User: How does a binder cover a site where aromatic and aliphatic side chains sit among hydroxyls, amides and charges of both signs? The target is an XRE family transcriptional regulator from Burkholderiales, and the design is a 94-residue minibinder.

Target sequence: MKSSVITSPHQLTLELEPGLAERYRSLRDCIATGVYQRGLKRVAIDLDMAPSNLSVQLSEDPSRHFSVDSLERYLEATGDMTPLEYLISRFYAPDKRDAAMQEVKRLHQQLQQAMQQAGIV

Starting binder: MSETARRYDEILREVARNKIGDPELIEPLRRIGLEVKEKLGAEPEIMEDVVQFAAFQVFRNMRRGEFKDAREALEFFRRFAEEQARIEMAEARR

Backbone model:
Amino acid sequence: MKSSVITSPHQLTLELEPGLAERYRSLRDCIATGVYQRGLKRVAIDLDMAPSNLSVQLSEDPSRHFSVDSLERYLEATGDMTPLEYLISRFYAPDKRDAAMQEVKRLHQQLQQAMQQAGIV
Amino acid sequence: MSETARRYDEILREVARNKIGDPELIEPLRRIGLEVKEKLGAEPEIMEDVVQFAAFQVFRNMRRGEFKDAREALEFFRRFAEEQARIEMAEARR
Repeated sequence: MKSSVITSPHQLTLELEPGLAERYRSLRDCIATGVYQRGLKRVAIDLDMAPSNLSVQLSEDPSRHFSVDSLERYLEATGDMTPLEYLISRFYAPDKRDAAMQEVKRLHQQLQQAMQQAGIV
Repeated sequence: MSETARRYDEILREVARNKIGDPELIEPLRRIGLEVKEKLGAEPEIMEDVVQFAAFQVFRNMRRGEFKDAREALEFFRRFAEEQARIEMAEARR
């Protein structure tokens, strides 16, 4: 319980590792890293899956898939929340979302200004 | 070849297949894995997991263009495997 996360002020906010969306190519890449770090065989047992099947589902083969049910079991069994943090960082990072929205607004204003200068609007 | 070497060969081939790894690296990676195991005195189960994870990282980083050549990849594998093995061995003592 008394981890550094629990005893620091940032314990009161969601802390995401910087660059998670850049560090991993995909959610599958993120999950595969965690699985191999913990041991493919150990995780396969936790997921009630043959190790070779788990490895193939996490491979670079686009015809193979790691199911959302398997992801849910992985999170429950291991406590590895990095895949959730990756998704939040990629799709719901307030700083990145706000910056992206501000850039969209800026580009929209530039387009409107250019159109007015050209006499189109 | 030894039973340990045979297991590492199987691990490395499986990882290379799934991560589109260079098959020419399998033999030198196996040799390095055996060297690290002997150097650290790691238990077989720990070292097999370490070899598997380290190979995953090597092939993943190769696909990302992180190495100038095979020598850099092999050096990375050795350093990573040693560090990871030390971590796992320390955790096993607790």

Advisor: It has to bury nonpolar surface while finding partners for the polar groups it takes out of water. All structures and binding effects here are computed, not measured.

User: Binder Asn18, in helix 1, hydrogen-bonds to target Ser55 and rests against Ser55 and Ser59. Is the binder worse after p.Asn18Val?

Advisor: No, it is predicted to bind better, and this variant becomes the current lead. Val18 gives up the Ser55 hydrogen bond but still touches both serines and keeps a backbone hydrogen bond to target Glu60. A compact nonpolar group may be cheaper to bury here than an amide.

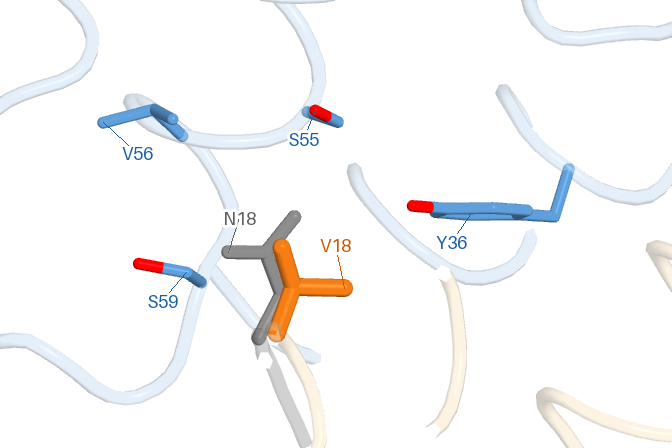
Binder p.Asn18Val beside target Tyr36, Ser55, Val56 and Ser59, with the old side chain gray, the new one orange and target residues blue. Dashes in these pictures mark polar contacts in a single prediction; only those that persist from model to model count as bonds in the text.

User: Binder Phe53, in helix 3, lies against target Tyr36 and Gln37. Is p.Phe53Ser a good idea or a bad one?

Advisor: A bad one; predicted binding drops sharply. No reliable bound arrangement emerges, probably because serine is too small and polar to replace the ring's packing.

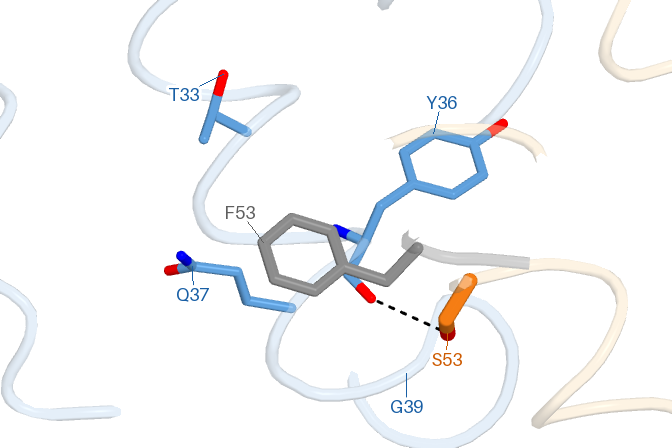
Binder p.Phe53Ser with target Thr33, Tyr36 and Gln37.

User: How does binding shift, if at all, when p.Phe53Gln replaces that same ring?

Advisor: It shifts far downward in the prediction, again without a dependable placement. Glutamine is longer than serine, so reach alone seems unable to stand in for a broad hydrophobic face.

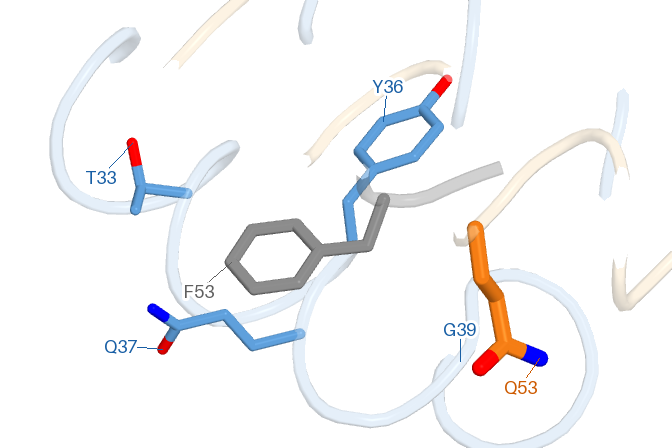
Binder p.Phe53Gln with target Thr33, Tyr36 and Gln37.

User: Next door, binder Gln52 contacts target Tyr36 and Leu40. Does p.Gln52Leu favor or disfavor binding?

Advisor: It disfavors predicted binding. The complex is too uncertain for its contacts to be read, though glutamine's shape or polar tip may suit this spot better than a branched hydrocarbon.

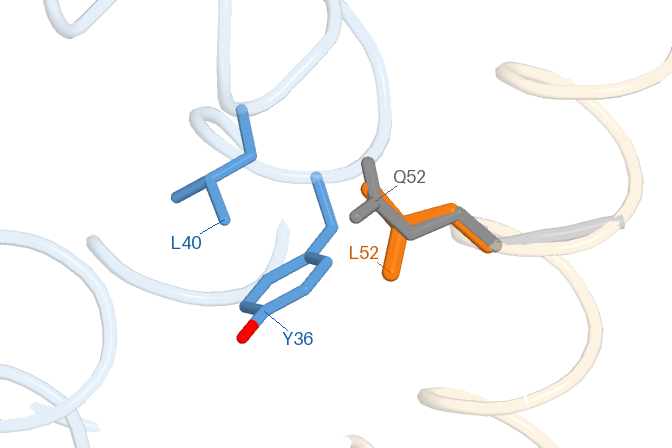
Binder p.Gln52Leu, overlaid on the earlier design's pose, with target Tyr36 and Leu40.

User: Binder Glu14, in helix 1, only grazes target Ser55. Describe the consequence of p.Glu14Ile.

Advisor: Decline, and a large one as computed. The binder has no convincing position on the target, and so faint an original contact does not explain why.

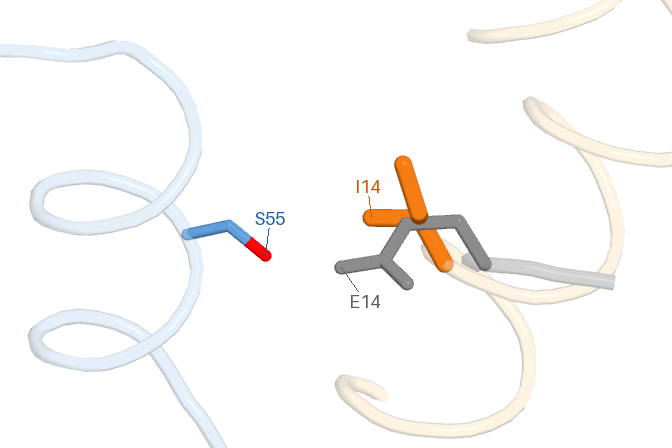
Binder p.Glu14Ile with target Ser55.

User: Binder Glu48, in helix 3, just brushes target Lys41. Is p.Glu48Gln worse than the current lead?

Advisor: Yes, it is predicted to bind far worse, with no trustworthy bound structure. Glutamine keeps the size but removes the charge, so attraction to the lysine may matter despite the slight contact.

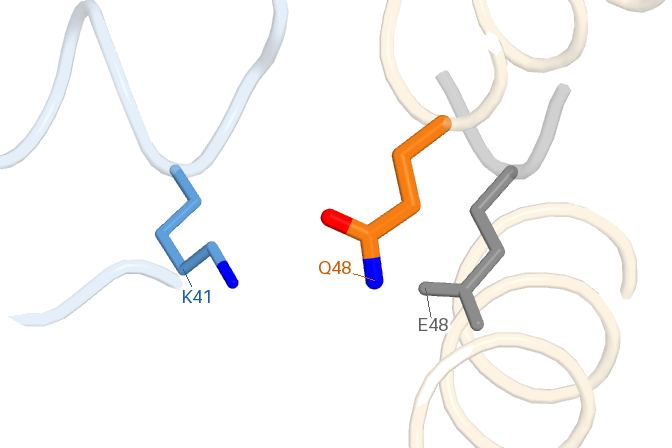
Binder p.Glu48Gln with target Lys41.

User: Binder Glu88, in helix 4, hardly reaches target Gln37. Good idea or bad idea: p.Glu88Lys?

Advisor: Good idea; predicted affinity rises greatly, and the current lead now carries Val18 and Lys88. The lysine hydrogen-bonds to the backbone of target Gln37, the binder repositions, and its Lys19 gains packing against target Glu60. A likely reason is that lysine can donate a hydrogen bond to a backbone carbonyl, which a carboxylate cannot.

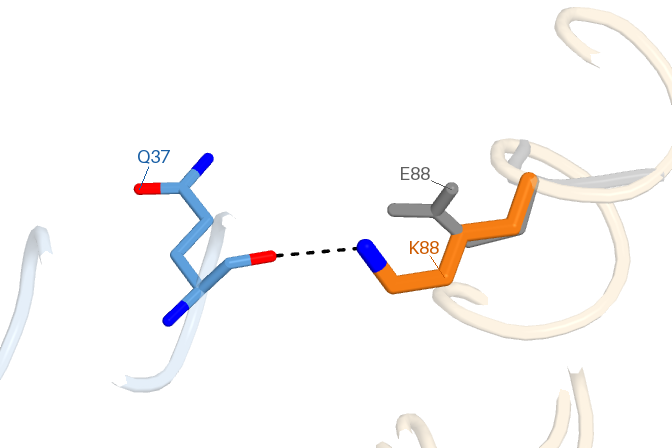
Binder p.Glu88Lys with target Gln37, the old binder overlaid on the new pose.

User: Binder Arg64, in helix 3, hydrogen-bonds to the backbones of target Glu22 and Arg23 and lies against the similarly charged Arg25. How does binding shift with p.Arg64Met?

Advisor: It shows no real shift in the prediction, so Arg64 stays. Methionine keeps only the Arg25 contact, the binder moves, and its Lys19 loses packing with target Glu60. Relief from charge repulsion may offset the lost hydrogen bonds.

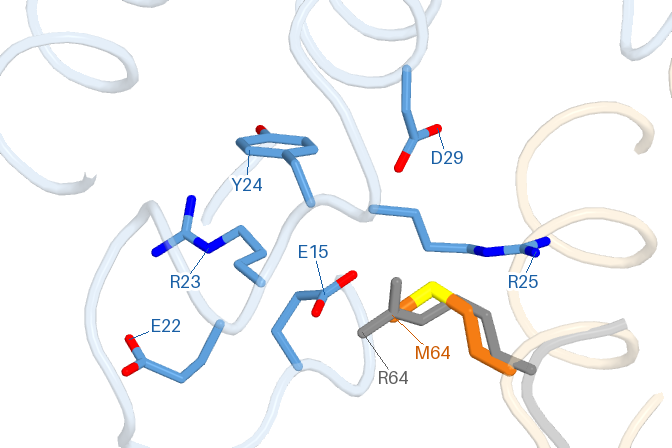
Binder p.Arg64Met with target Glu22, Arg23 and Arg25.

User: Binder Phe80, in helix 4, has no consistent contact with the target. Comment on whether p.Phe80Leu favors binding.

Advisor: It strongly disfavors binding, as modelled. Leu80 touches target Ile6, while binder Arg64 loses its hydrogen bond to the target Arg23 backbone. The phenylalanine may support the binder's own fold and so position the interface indirectly.

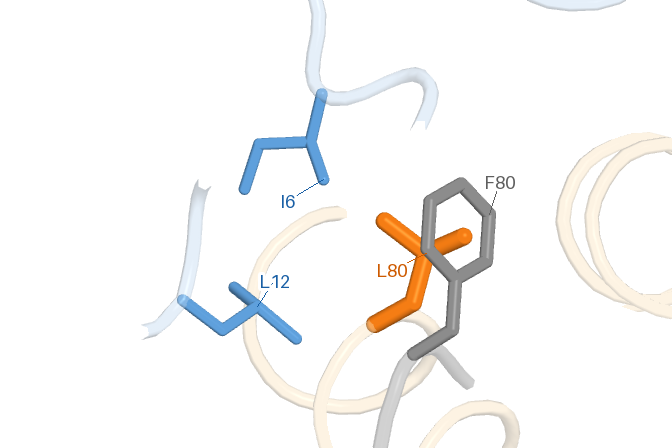
Binder p.Phe80Leu with target Ile6 and Leu12.

User: Back to binder Gln52, against target Tyr36 and Leu40. What is the word for p.Gln52Gly?

Advisor: Decline, in predicted binding. Gly52 scarcely meets Tyr36. Binder Asp49 gains contact with target Gly39, but binder Arg63 loses its packing and salt bridge with target Glu60. Glycine removes the side chain and may loosen the helix; since leucine also falls short, the fit seems to need more than bulk.

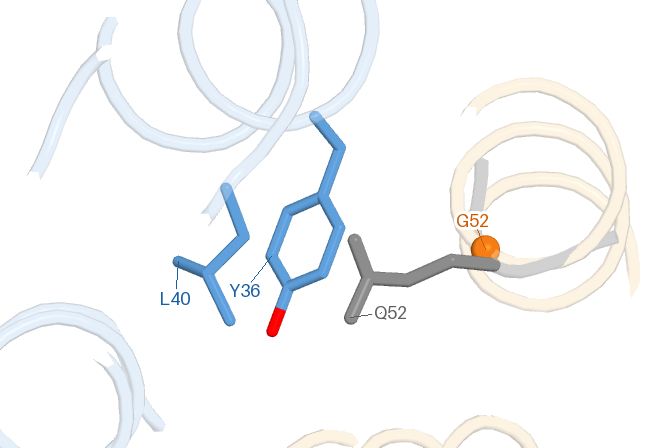
Binder p.Gln52Gly with target Tyr36 and Leu40.

User: In the current lead, that Arg63 in helix 3 touches and pairs with target Glu60. Is the binder worse after p.Arg63Tyr?

Advisor: Yes, it is expected to bind worse. Tyr63 only skims Glu60, and binder Arg64 trades a hydrogen bond with target Glu22 for one from its own backbone to target Arg25. Losing the charge pair is the likely cost.

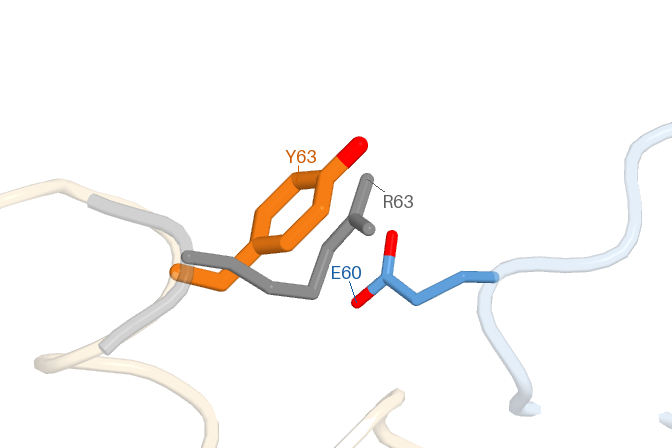
Binder p.Arg63Tyr with target Glu60.

User: Binder Glu14 now hydrogen-bonds to target Ser55. Is p.Glu14Lys a good or bad idea?

Advisor: Bad idea; computed binding drops. Lys14 finds no lasting partner, the binder shifts, and its Lys19 loses packing with target Glu60. Together with the isoleucine variant, this suggests a preference for an acidic hydrogen-bond acceptor here.

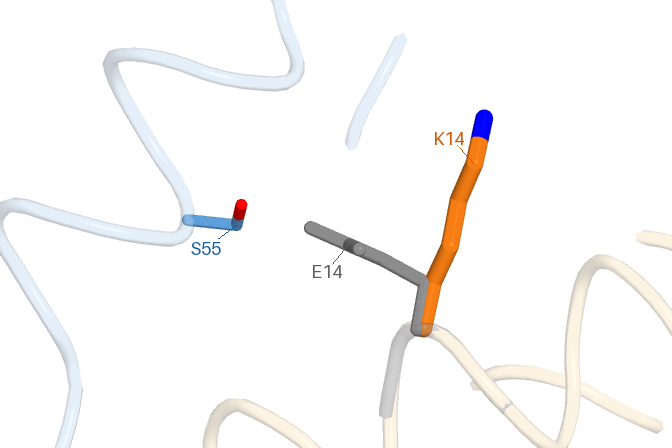
Binder p.Glu14Lys with target Ser55.

User: Binder Lys19, in helix 1, leans on target Glu60 and forms a salt bridge with it. Can you tell me how binding shifts with p.Lys19His?

Advisor: It shifts upward in the prediction, and His19 joins Val18 and Lys88 in the current lead. Histidine hydrogen-bonds to target Tyr36 and nestles against Tyr36 and Ser59. As the binder resettles, its Val18 meets target Val56 and its Arg60 hydrogen-bonds to target Thr33. Val18 lets go of target Ser59 and the Glu60 backbone, and binder Ile20 also leaves Glu60. A compact polar ring that both packs and hydrogen-bonds may be worth more here than a flexible salt bridge.

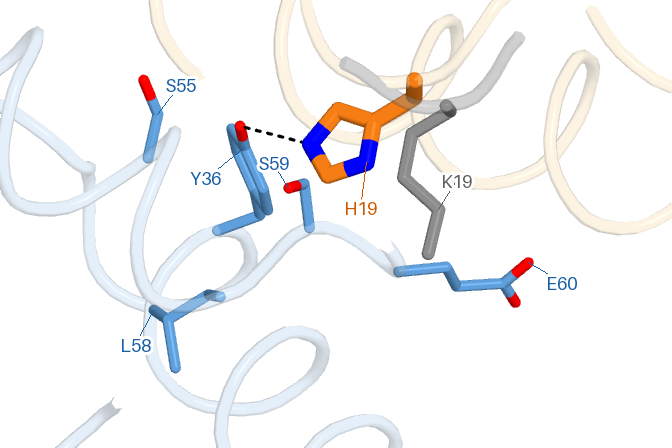
Binder p.Lys19His with target Tyr36, Ser59 and Glu60.

User: Binder Arg64 now forms a salt bridge with target Asp29 while still touching Arg25. Does p.Arg64Met favor or disfavor binding in this setting?

Advisor: It is predicted to do neither, and is not kept. Met64 retains the Arg25 contact. Binder Val18, Arg60 and Arg63 gain contacts with target Ser59, Arg23 and Glu60 respectively, while binder Phe53 and Arg60 lose theirs with target Thr33. Removing an attraction and a repulsion together may roughly cancel.

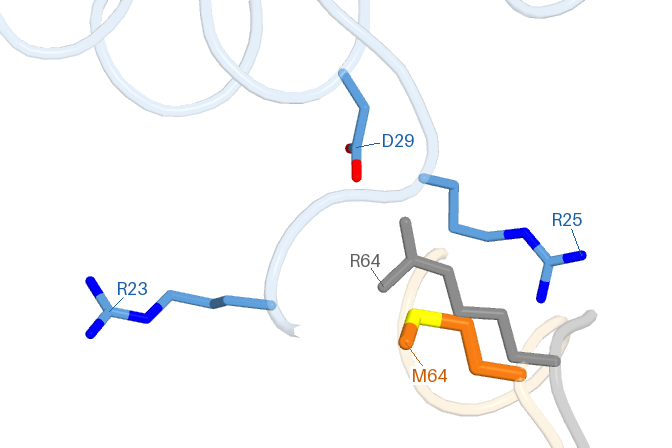
Binder p.Arg64Met with target Arg23, Arg25 and Asp29.

User: Binder Asp49, in helix 3, makes glancing contact with target Tyr36, Gly39 and Arg42. A verdict on p.Asp49Tyr?

Advisor: Decline, according to the prediction. Tyr49 hydrogen-bonds to the target Gln37 backbone and covers Gln37 and Gly39. Binder Val18, Arg60 and Arg63 also gain contacts, but His19 loses target Ser59, and Phe53 and Arg60 lose target Thr33. The bulky ring may disturb the neighboring fit, or the acid may be useful near Arg42.

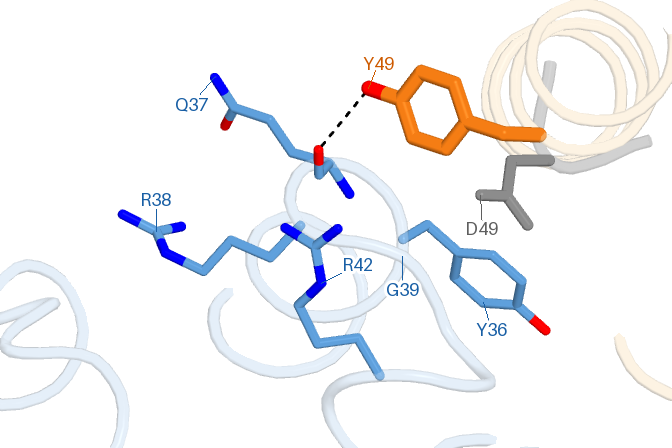
Binder p.Asp49Tyr with target Tyr36, Gln37, Gly39 and Arg42.

User: Binder Phe53 now spans target Thr33, Tyr36 and Gln37. Is p.Phe53Val worse than the current lead?

Advisor: Yes, its modelled binding is weaker. Val53 reaches only Tyr36. Binder Arg60 loses its bond to target Thr33, although it and Arg64 gain bonds to the target Arg23 backbone and binder Val18 regains target Ser59. Valine is hydrophobic but probably too small to cover this patch.

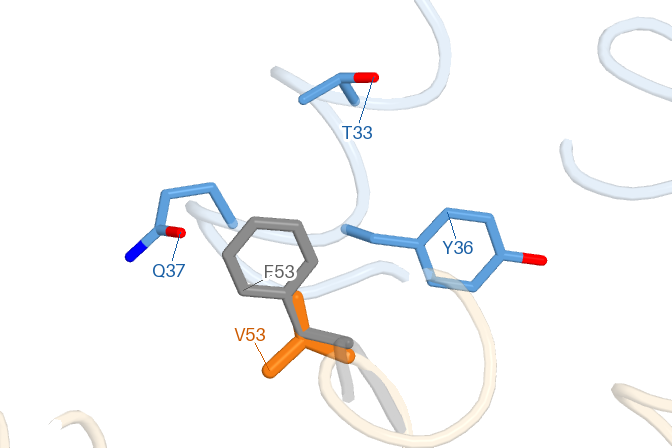
Binder p.Phe53Val with target Thr33, Tyr36 and Gln37.

User: Binder Arg63 still makes its salt bridge to target Glu60. Good or bad idea: p.Arg63Lys?

Advisor: Neither, really. Predicted binding holds steady, and Arg63 stays. Lysine makes the same salt bridge, which, set beside the tyrosine result, suggests that positive charge is what counts.

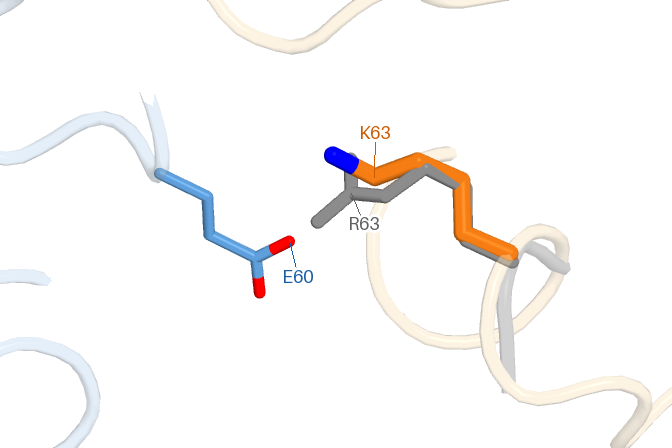
Binder p.Arg63Lys with target Glu60.

User: Does p.Phe53Tyr, which adds a hydroxyl to the binder ring lying across target Thr33, Tyr36 and Gln37, favor or disfavor binding?

Advisor: It does neither in the prediction, so Phe53 stays. Tyr53 keeps Tyr36 and Gln37 but not Thr33. Binder Arg60 also loses Thr33, while it and Arg64 hydrogen-bond to the target Arg23 backbone. Tyrosine probably preserves the aromatic face that serine, glutamine and valine lack.

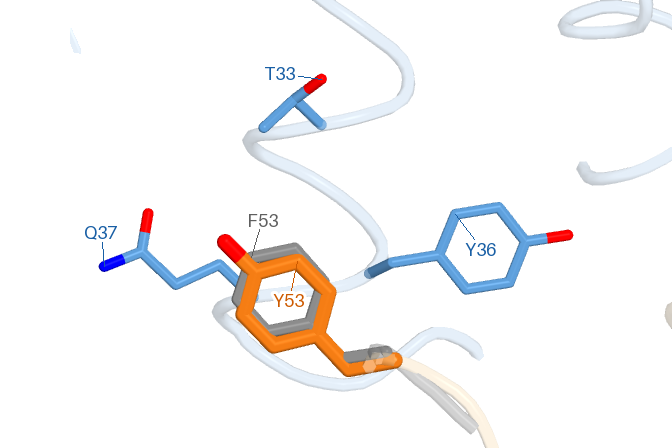
Binder p.Phe53Tyr with target Thr33, Tyr36 and Gln37.

User: Which design ranks highest overall?

Advisor: The one with the substitutions p.Asn18Val, p.Lys19His and p.Glu88Lys. It is predicted to bind far better than the start, with a confidently modelled interface.

Its sequence: MSETARRYDEILREVARVHIGDPELIEPLRRIGLEVKEKLGAEPEIMEDVVQFAAFQVFRNMRRGEFKDAREALEFFRRFAEEQARIKMAEARR

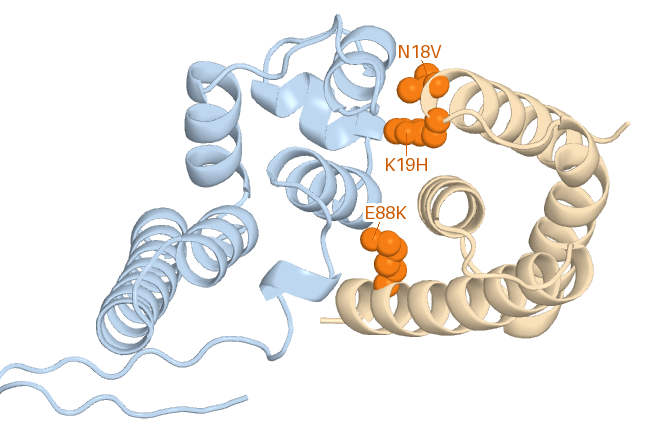
The final complex, with the target pale blue, the binder pale orange and side chains that differ from the start as orange spheres.

User: What does this target want from a binder?

Advisor: The predictions favor an interface built around target Tyr36. Binder helix 3 covers it with Gln52, an aromatic ring at position 53, and Phe56, which also meets target Ala32 and Thr33. From helix 1, they favor a small nonpolar Val18 against target Ser55 and Val56, and His19 hydrogen-bonding to Tyr36.

Around that center, they favor a donor such as Lys88 for the target Gln37 backbone and either arginine or lysine at binder position 63 for target Glu60. Binder Arg60 pairs with target Asp29, though its importance, like that of Phe56, is inferred from contacts alone. Binder position 64 accepts arginine or methionine.

They argue against small or nonaromatic replacements at binder position 53, leucine or glycine at 52, and tyrosine at 49 or 63. They also favor keeping binder Glu14, Glu48 and Phe80, where substitutions weaken predicted binding even though direct contact with the target is sparse.